# Stepwise replacements in a nanobody directed at a HigA antidote protein

The target is a HigA family addiction module antidote protein from Aurantimonadaceae.

Target sequence: MPSFARPIHPGEYLREEYLVPLGLSAGSLARRLSLPRTRIERIVKKEVGISSDTALRLGRYFGTRQQFWTNFQHAYELETGARTLAGELEAITPRSEEQGAA

Starting nanobody, numbered sequentially along the chain: QVQLVESGGGSVQAGGSLRLSCAASGYTSSIKLYGWFRQAPGKEREGVAALDLRGGRTYYADSVKGRFTVSLDNAKNTVYLQMNSLKPEDTALYYCAATDPPLGGIINPLLMDYWGQGTQVTVSA

Modelled complex:
Amino acid sequence: MPSFARPIHPGEYLREEYLVPLGLSAGSLARRLSLPRTRIERIVKKEVGISSDTALRLGRYFGTRQQFWTNFQHAYELETGARTLAGELEAITPRSEEQGAA
Amino acid sequence: QVQLVESGGGSVQAGGSLRLSCAASGYTSSIKLYGWFRQAPGKEREGVAALDLRGGRTYYADSVKGRFTVSLDNAKNTVYLQMNSLKPEDTALYYCAATDPPLGGIINPLLMDYWGQGTQVTVSA
């Protein structure tokens, strides 16, 4: 089960798979990305997501493909959103199931 | 620039076995994880198995643990999915995928860099 247990925040992934193994602090990474220290700190603390601006810089610095970090953020948002919004989504009638749909 | 080509799909009765292959070519030296996904009609694509190349660790969906095994032949750049004790609910289009970043046990279609075109597996009762 690749990601069934719980959604993994992209900041947790960044911290555990890149910062820790490479011995990089959030401040050190922020400096290399030309970003404020607090931007990276909040991401790795899972307080905010990764914006497209930050995602592009991460991709350049770590050599991942350009859209990897934005896709990670989107996957996280969809997985958490599906869990949080399940009841509200079930209340929406798909257009194909509406009376009088053309 | 990696190309993935699956093969080995087919029809089998419940309880049978199949082995899927995924031949990788191109810049394969950068790949850190191979994964198998499947999509049944009317359902979303789901992760089935993965092989993380950094430590050779394998991961499986709960529904296939103990029945499916993923492996890699480095010399051929070919990933296999051995599927044993097949059930009708395993019927799906199976896809090979690969990604550059190491993912560990995080297997999500949005995180895969490269995809094959899929191979059909049909398991009859």
């Amino acid at each position: 089960m690749p990601s069934f247990a719980r959604p993994i925040h992209p900041g947790e992934y960044l911290r555990e798979e890149y910062l820790v193994p490479l011995g990089l602090s959030a401040g050190s990474l922020a400096r290399r990305l030309s970003l404020p220290r607090t931007r990276i700190e909040r991401i790795v603390k899972k307080e905010v997501g990764i914006s497209s601006d930050t995602a592009l810089r991460l991709g350049r610095y770590f050599g991942t493909r350009q859209q990897f970090w934005t896709n990670f953020q989107h996957a996280y948002e969809l997985e958490t959103g599906a869990r949080t919004l399940a009841g509200e989504l079930e209340a929406i009638t798909p257009r194909s199931e509406e009376q009088g749909a053309a | 620039q990696v190309q993935l080509v699956e093969s080995g799909g087919g029809s089998v009765q419940a309880g049978g076995s199949l082995r899927l292959s995924c031949a990788a070519s191109g810049y394969t030296s950068s790949i850190k994880l191979y994964g198998w996904f499947r999509q049944a009609p009317g359902k979303e694509r789901e992760g089935v198995a993965a092989l993380d190349l950094r430590g050779g660790r394998t991961y499986y969906a709960d529904s296939v643990k103990g029945r499916f095994t993923v492996s890699l032949d480095n010399a051929k750049n070919t990933v296999y999915l051995q599927m044993n004790s097949l059930k009708p609910e395993d019927t799906a289009l199976y896809y090979c995928a690969a990604t550059d970043p190491p993912l560990g046990g995080i297997i999500n279609p949005l995180l895969m860099d490269y995809w094959g075109q899929g191979t059909q597996v049909t398991v009859s009762a």

All structures are computed rather than measured, and each effect comes from comparing predicted interfaces.

## Step 1. L110F+L111P

The expectation is that L110F+L111P greatly weakens binding. In the starting design, which serves as the first reference, CDR3 residue Leu110 rests against target His74 and Ala75, and its backbone hydrogen-bonds to target Asn71. Binder Leu111 covers target Phe68, Asn71 and Phe72. The variant cannot be placed reliably on the target. Proline restricts the backbone and offers less nonpolar reach than leucine, which may contribute.

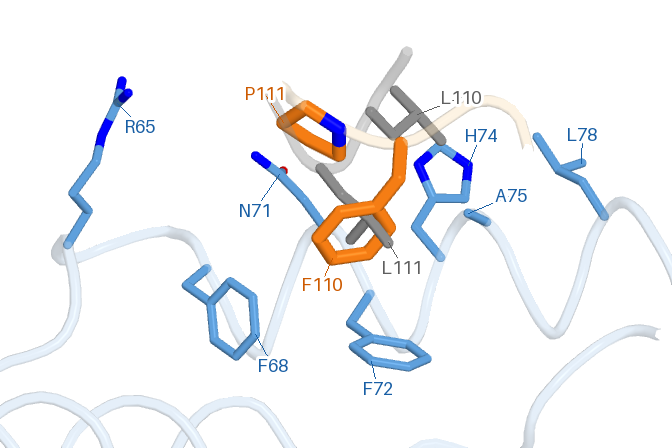
L110F+L111P near target Phe68, Asn71, Phe72 and Ala75, with old side chains gray, new ones orange and target residues blue. Only one of the repeated predictions is pictured each time, with dashes for its possible hydrogen bonds; a bond that most other predictions lack is treated as absent in the text.

## Step 2. G105S+I107M+L110I

In the model, G105S+I107M+L110I renders the binder far less sticky toward the target. In the reference CDR3, Gly105 grazes target Pro2 and Ile107 lies against it. No dependable binding geometry emerges for the variant. All three replacements conserve size or polarity fairly well, so this loop may be sensitive to fine differences in shape.

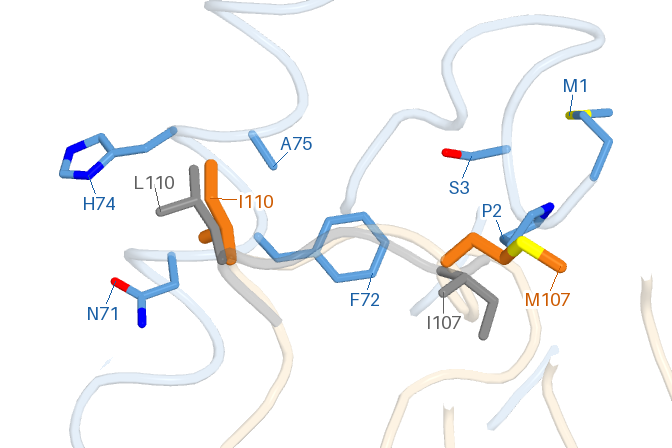
L110I+I107M, overlaid on the reference pose, near target Pro2, Asn71 and Ala75.

## Step 3. R54S+P101E+L111I

For the R54S+P101E+L111I variant, the predicted strength of binding shrinks sharply. Arg54 in CDR2 forms a salt bridge with target Glu17, and Pro101 in CDR3 contacts target Thr64 and Phe68. The variant's position is uncertain. Serine cannot form that bridge, glutamate brings charge toward an aromatic surface, and isoleucine reshapes binder position 111; any of these could matter.

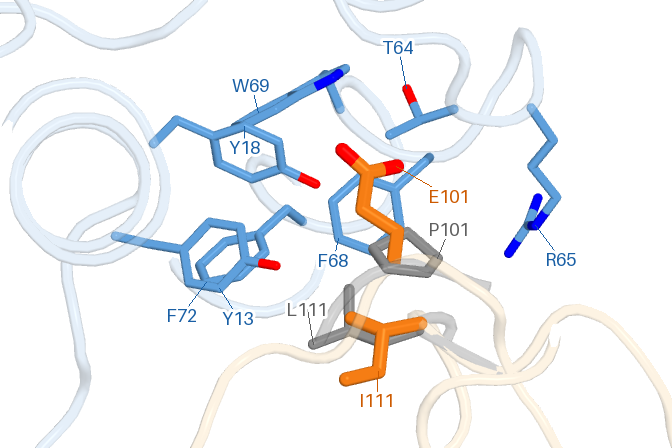
P101E+L111I, overlaid on the reference pose, near target Thr64, Phe68 and Phe72.

## Step 4. Y59K+P102A+I107L

If Y59K+P102A+I107L is made, the binder is predicted to bind much worse. Tyr59 in CDR2 has no persistent contact, while the backbone of Pro102 in CDR3 hydrogen-bonds to target Tyr13. The model finds no reliable arrangement for the variant. Losing proline's rigidity might unsettle that bond, although its effect is not isolated.

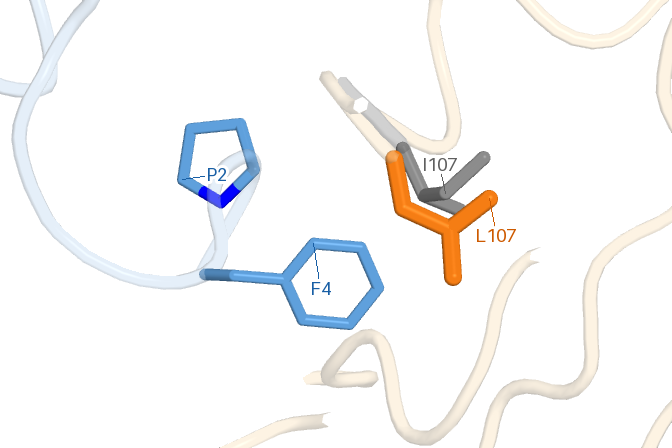
I107L near target Pro2 and Phe4.

## Step 5. D100Y+D113W

The prediction is that D100Y+D113W strongly weakens binding. In CDR3, Asp100 makes no lasting contact, but Asp113 forms a salt bridge with target Arg65. Tryptophan cannot supply the complementary charge, and both new side chains are bulky, which may explain why the variant has no well-defined placement.

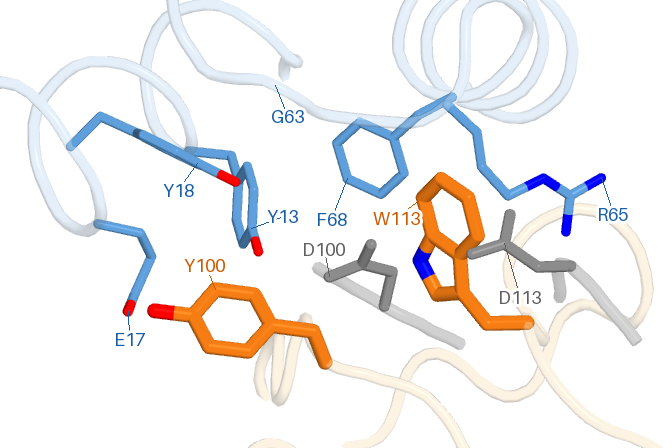
D113W+D100Y near target Tyr13, Arg65 and Phe68.

## Step 6. D100G+P101A

By computation, D100G+P101A renders the binder stickier toward the target, and the variant becomes the reference. Binder Gly100, like the aspartate, has no stable contact. Binder Ala101 keeps target Phe68 but gives up Thr64. These contacts do not explain the gain; a less constrained CDR3 may settle more favorably.

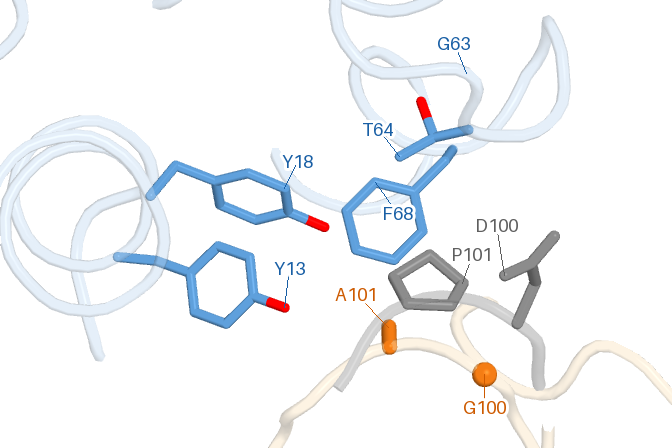
P101A+D100G near target Tyr13, Thr64 and Phe68.

## Step 7. L103Y+L110Q+L111G

For the L103Y+L110Q+L111G variant, modelled binding strength falls steeply. Leu103 in CDR3 sits against target Tyr13 and Phe68. Binder Leu110 now touches target Met1, Asn71 and Ala75, and Leu111 still covers target Phe68 and Phe72. The variant is not docked with confidence, plausibly because three leucines give way to more polar side chains or none at all.

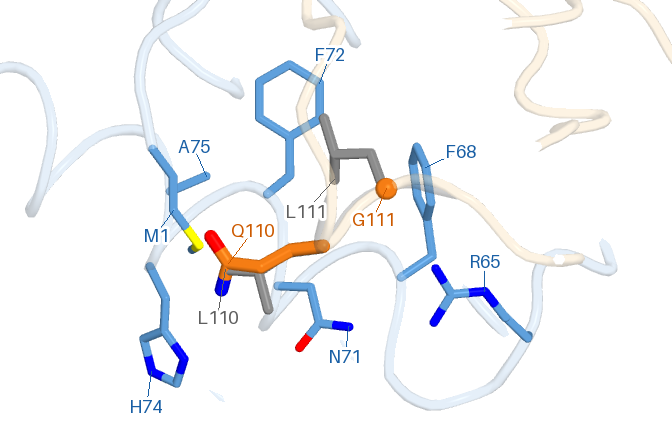
L110Q+L111G, overlaid on the reference pose, near target Phe68, Asn71, Phe72 and Ala75.

## Step 8. A101G+N108E+D113W

With A101G+N108E+D113W, the binder is expected to bind far worse. Asn108 in CDR3 hydrogen-bonds to the backbone of target Met1, a bond that charged glutamate could not donate. The binder also loses the Ala101 methyl group beside target Phe68 and the charge that pairs with target Arg65. As in step 5, which shares D113W, the variant's placement is unresolved.

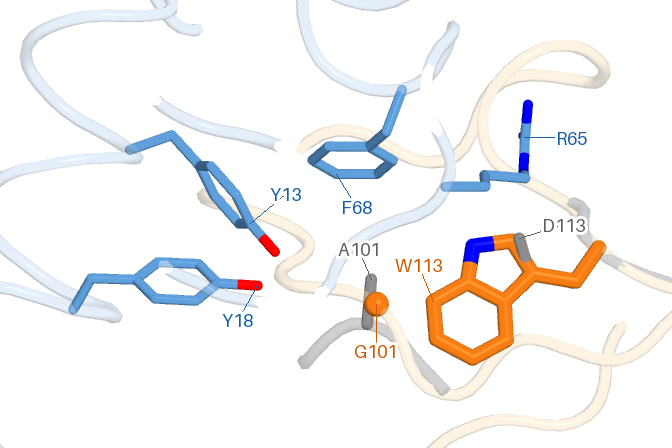
D113W+A101G, overlaid on the reference pose, near target Arg65 and Phe68.

## Step 9. G105I+I107L

The model suggests that G105I+I107L severely weakens binding. Binder Gly105 skims target Ser3, Phe4 and Ala5, and Ile107 now leans on target Phe4. The variant yields no trustworthy complex. A branched side chain at binder position 105 may crowd the target's N-terminal loop or disfavor a turn that glycine allows.

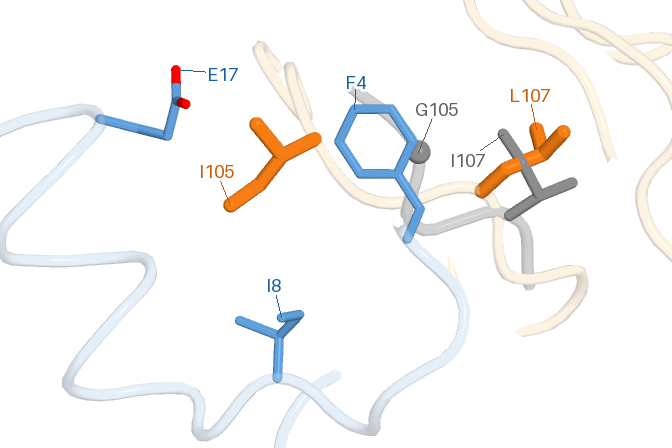
G105I+I107L near target Phe4, Ile8 and Glu17.

## Step 10. L103F+I107E

In the prediction, L103F+I107E renders the binder much less sticky, and its position on the target is unclear. Glutamate at binder position 107 substitutes a charge for a nonpolar contact with target Phe4. Phenylalanine at 103 may be too large for the space beside target Tyr13 and Phe68.

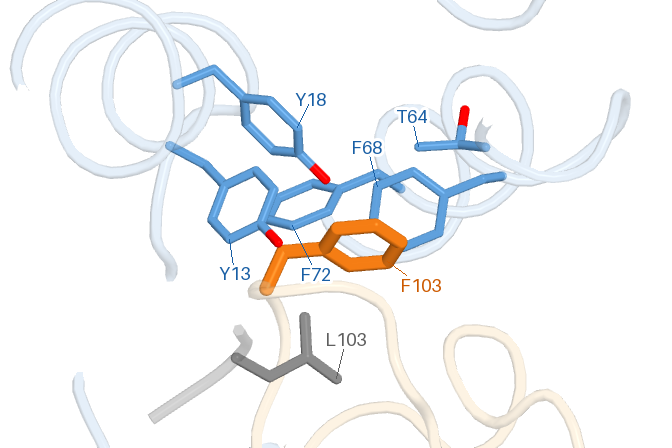
L103F, overlaid on the reference pose, near target Tyr13, Phe68 and Phe72.

## Step 11. L33T+T99V+N108R

For the L33T+T99V+N108R variant, the computed strength of binding grows, making it the new reference. Position 33 in CDR1 stays out of the interface. Val99 in CDR3 gains a contact with target Phe68 that the similarly shaped but polar threonine lacked. Binder Arg108 trades the bond to target Met1 for hydrogen bonds to the backbone of target Phe4 and Arg6, plus a salt bridge with Glu79.

Binder Arg54 also gains a bond to the backbone of target Glu17, although binder Asp52 now brings a like charge near that glutamate. The added polar and nonpolar contacts probably outweigh this repulsion, but no single replacement can be credited.

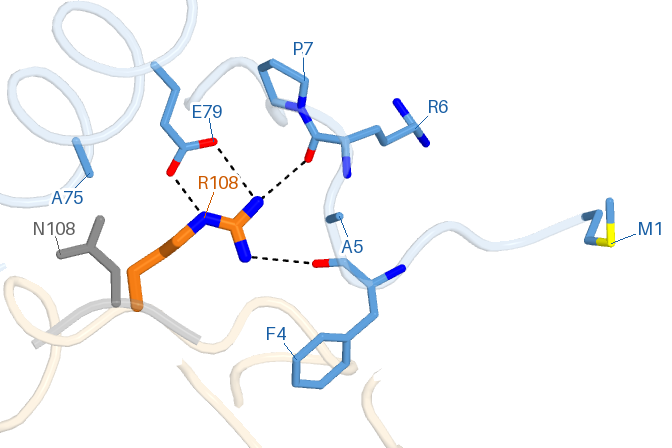
N108R near target Phe4, Arg6 and Glu79.

## Step 12. I107Y+L111M

If I107Y+L111M is made, predicted binding is far worse. Binder Tyr107 still contacts target Phe4, as Arg108 now does too. Binder Met111 retains target Phe68 and Phe72 but loses Asn71. Such modest changes hardly account for the large drop, though flexible methionine may fit less snugly than leucine.

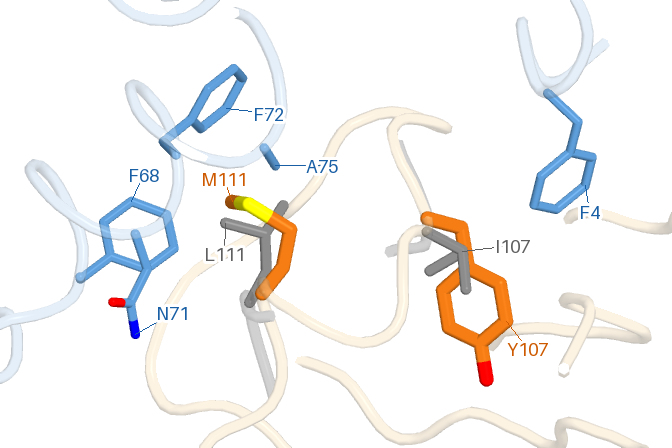
L111M+I107Y near target Phe4, Phe68, Asn71 and Phe72.

## Step 13. R54E+P102E

The expectation is that R54E+P102E weakens binding by a wide margin. Binder Glu54 loses both the salt bridge and the hydrogen bond to target Glu17. Binder Glu102 keeps the backbone bond to target Tyr13 but not the proline's contact with target Tyr18. Two added negative charges probably suit the surroundings of Glu17 poorly.

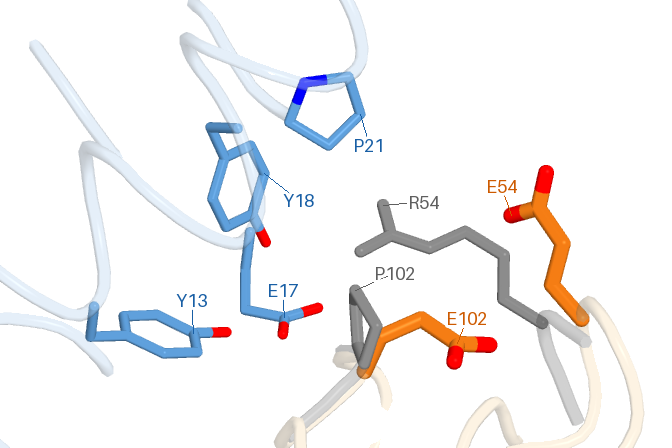
P102E+R54E near target Tyr13, Glu17 and Tyr18.

## Step 14. Y59L+I106F+I107L

In the model, Y59L+I106F+I107L renders the binder stickier, and this variant is carried forward as the reference. In CDR3, Ile106 contacted target Ile8, Tyr13 and Phe72. The broader Phe106 ring gives up Tyr13, keeps the other two, and reaches target Pro7, Ala75 and Glu79, suggesting a better-filled pocket.

Binder Leu59 keeps the contact with target Phe4 that Tyr59 has by now acquired, and adds Pro2. Binder Leu107 stays on Phe4. Its presence here suggests that the losses in steps 4 and 9 depend on the accompanying replacements or the earlier background.

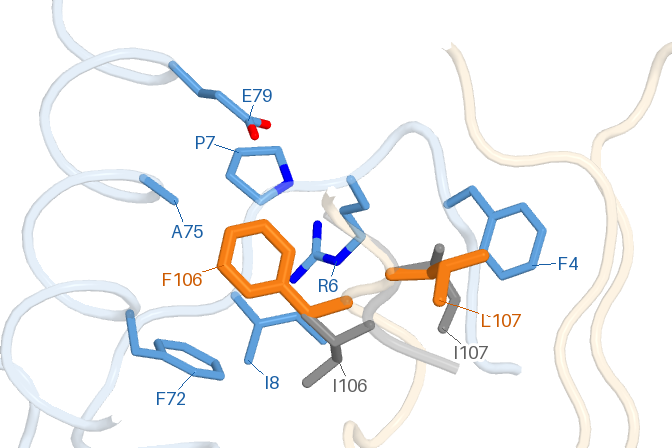
I106F+I107L near target Phe4, Pro7, Ile8, Phe72 and Ala75.

## Step 15. L59I+L107I+Y114R

For the L59I+L107I+Y114R variant, the expected strength of binding shrinks. Neither new isoleucine holds on to target Phe4, and position 114 in CDR3 remains out of contact. Binder Phe106 leaves target Pro7 and Ala75 for Tyr13 and Glu17, while binder Leu103 regains Tyr13. Branching nearer the backbone may fit this arrangement less well, although earlier references do reach Phe4 with Ile107.

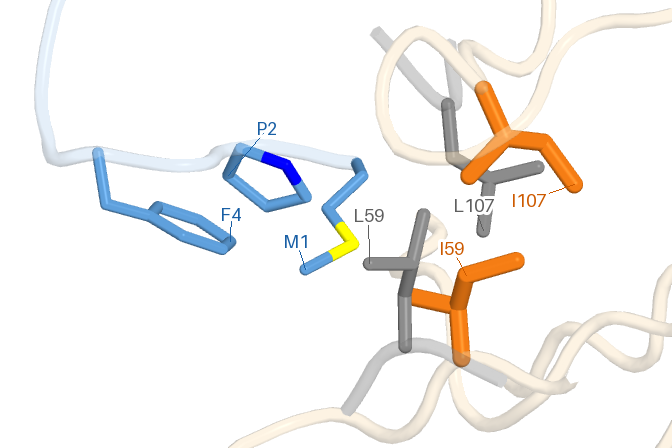
L59I+L107I near target Met1, Pro2 and Phe4.

## Step 16. L103I+G104A

With L103I+G104A, the binder is predicted to bind about equally well, and the reference is retained. Binder Ile103 preserves the contact with target Phe68. Ala104 in CDR3 loses only the glycine's glancing contacts with target Pro2, Ile8 and Glu17, which apparently contribute little.

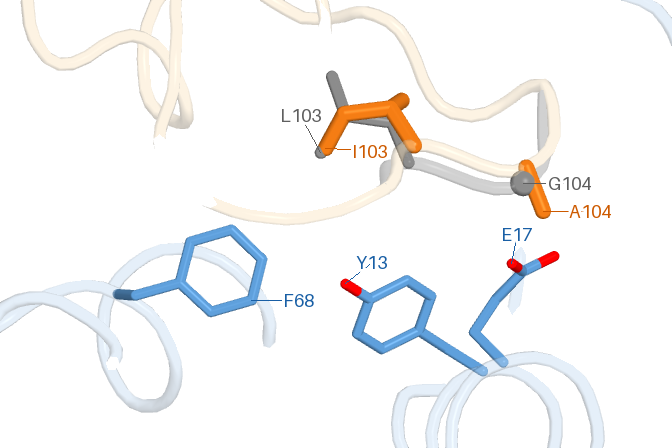
L103I+G104A near target Tyr13, Glu17 and Phe68.

## Step 17. G105E+F106L+R108N

The prediction is that G105E+F106L+R108N weakens binding. Binder Glu105 only brushes target Phe4, and the smaller Leu106 keeps just target Ile8 and Phe72. Binder Asn108 loses the salt bridge with target Glu79 and the bond to the Phe4 backbone. The binder shifts, separating Leu110 from target Asn71 and Leu111 from target Phe68. Together these changes probably loosen CDR3.

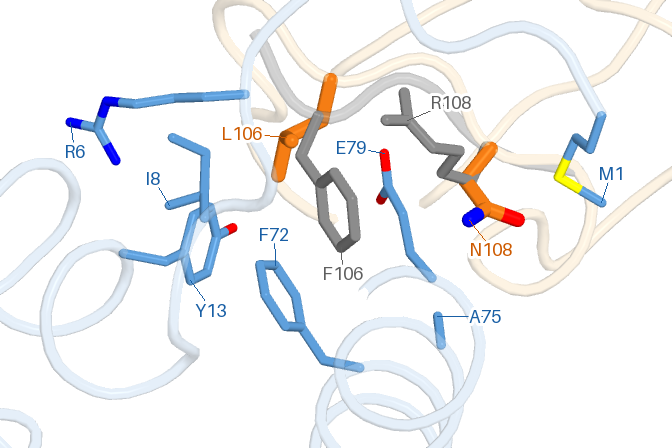
F106L+R108N near target Ile8, Phe72, Ala75 and Glu79.

## The final design and the target's preferences

The best design is the step 14 variant, which carries L33T+Y59L+T99V+D100G+P101A+I106F+I107L+N108R. It is predicted to bind far better than the starting nanobody, and its interface is modelled with confidence.

Final sequence: QVQLVESGGGSVQAGGSLRLSCAASGYTSSIKTYGWFRQAPGKEREGVAALDLRGGRTLYADSVKGRFTVSLDNAKNTVYLQMNSLKPEDTALYYCAAVGAPLGGFLRPLLMDYWGQGTQVTVSA

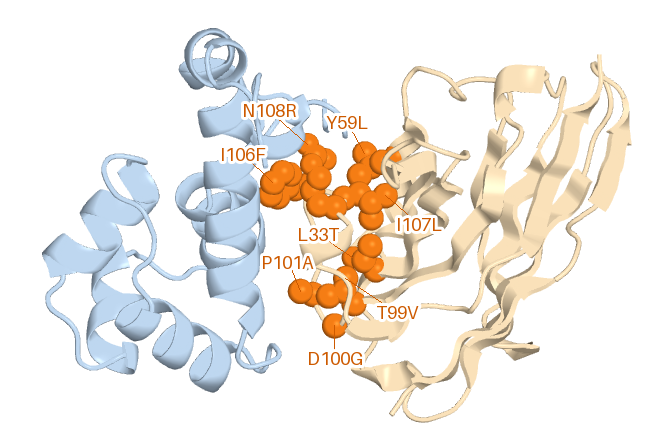
The final complex, with the target pale blue, the binder pale orange and side chains that differ from the start as orange spheres.

The predictions favor a nonpolar CDR3 core. Binder Val99, Ala101, Leu103 and Leu111 gather around target Phe68, with isoleucine also tolerated at 103. Binder position 106 suits a phenylalanine spanning target Pro7, Ile8, Phe72 and Ala75. Leucines at binder positions 59 and 107 cover target Phe4, assisted by Ala50 and framework Ala61. Binder Pro102 and Leu110 add backbone hydrogen bonds to target Tyr13 and Asn71.

Around this core, the predictions favor complementary charges: binder Arg54 and Arg57 for target Glu17, binder Arg108 for target Glu79, and binder Asp113 for target Arg65.

They disfavor variants that break these salt bridges, add acidic residues near target Glu17 or Phe4, or replace binder Gly105, Leu110 or Leu111. Because every step combines replacements, these preferences are inferences from groups of changes.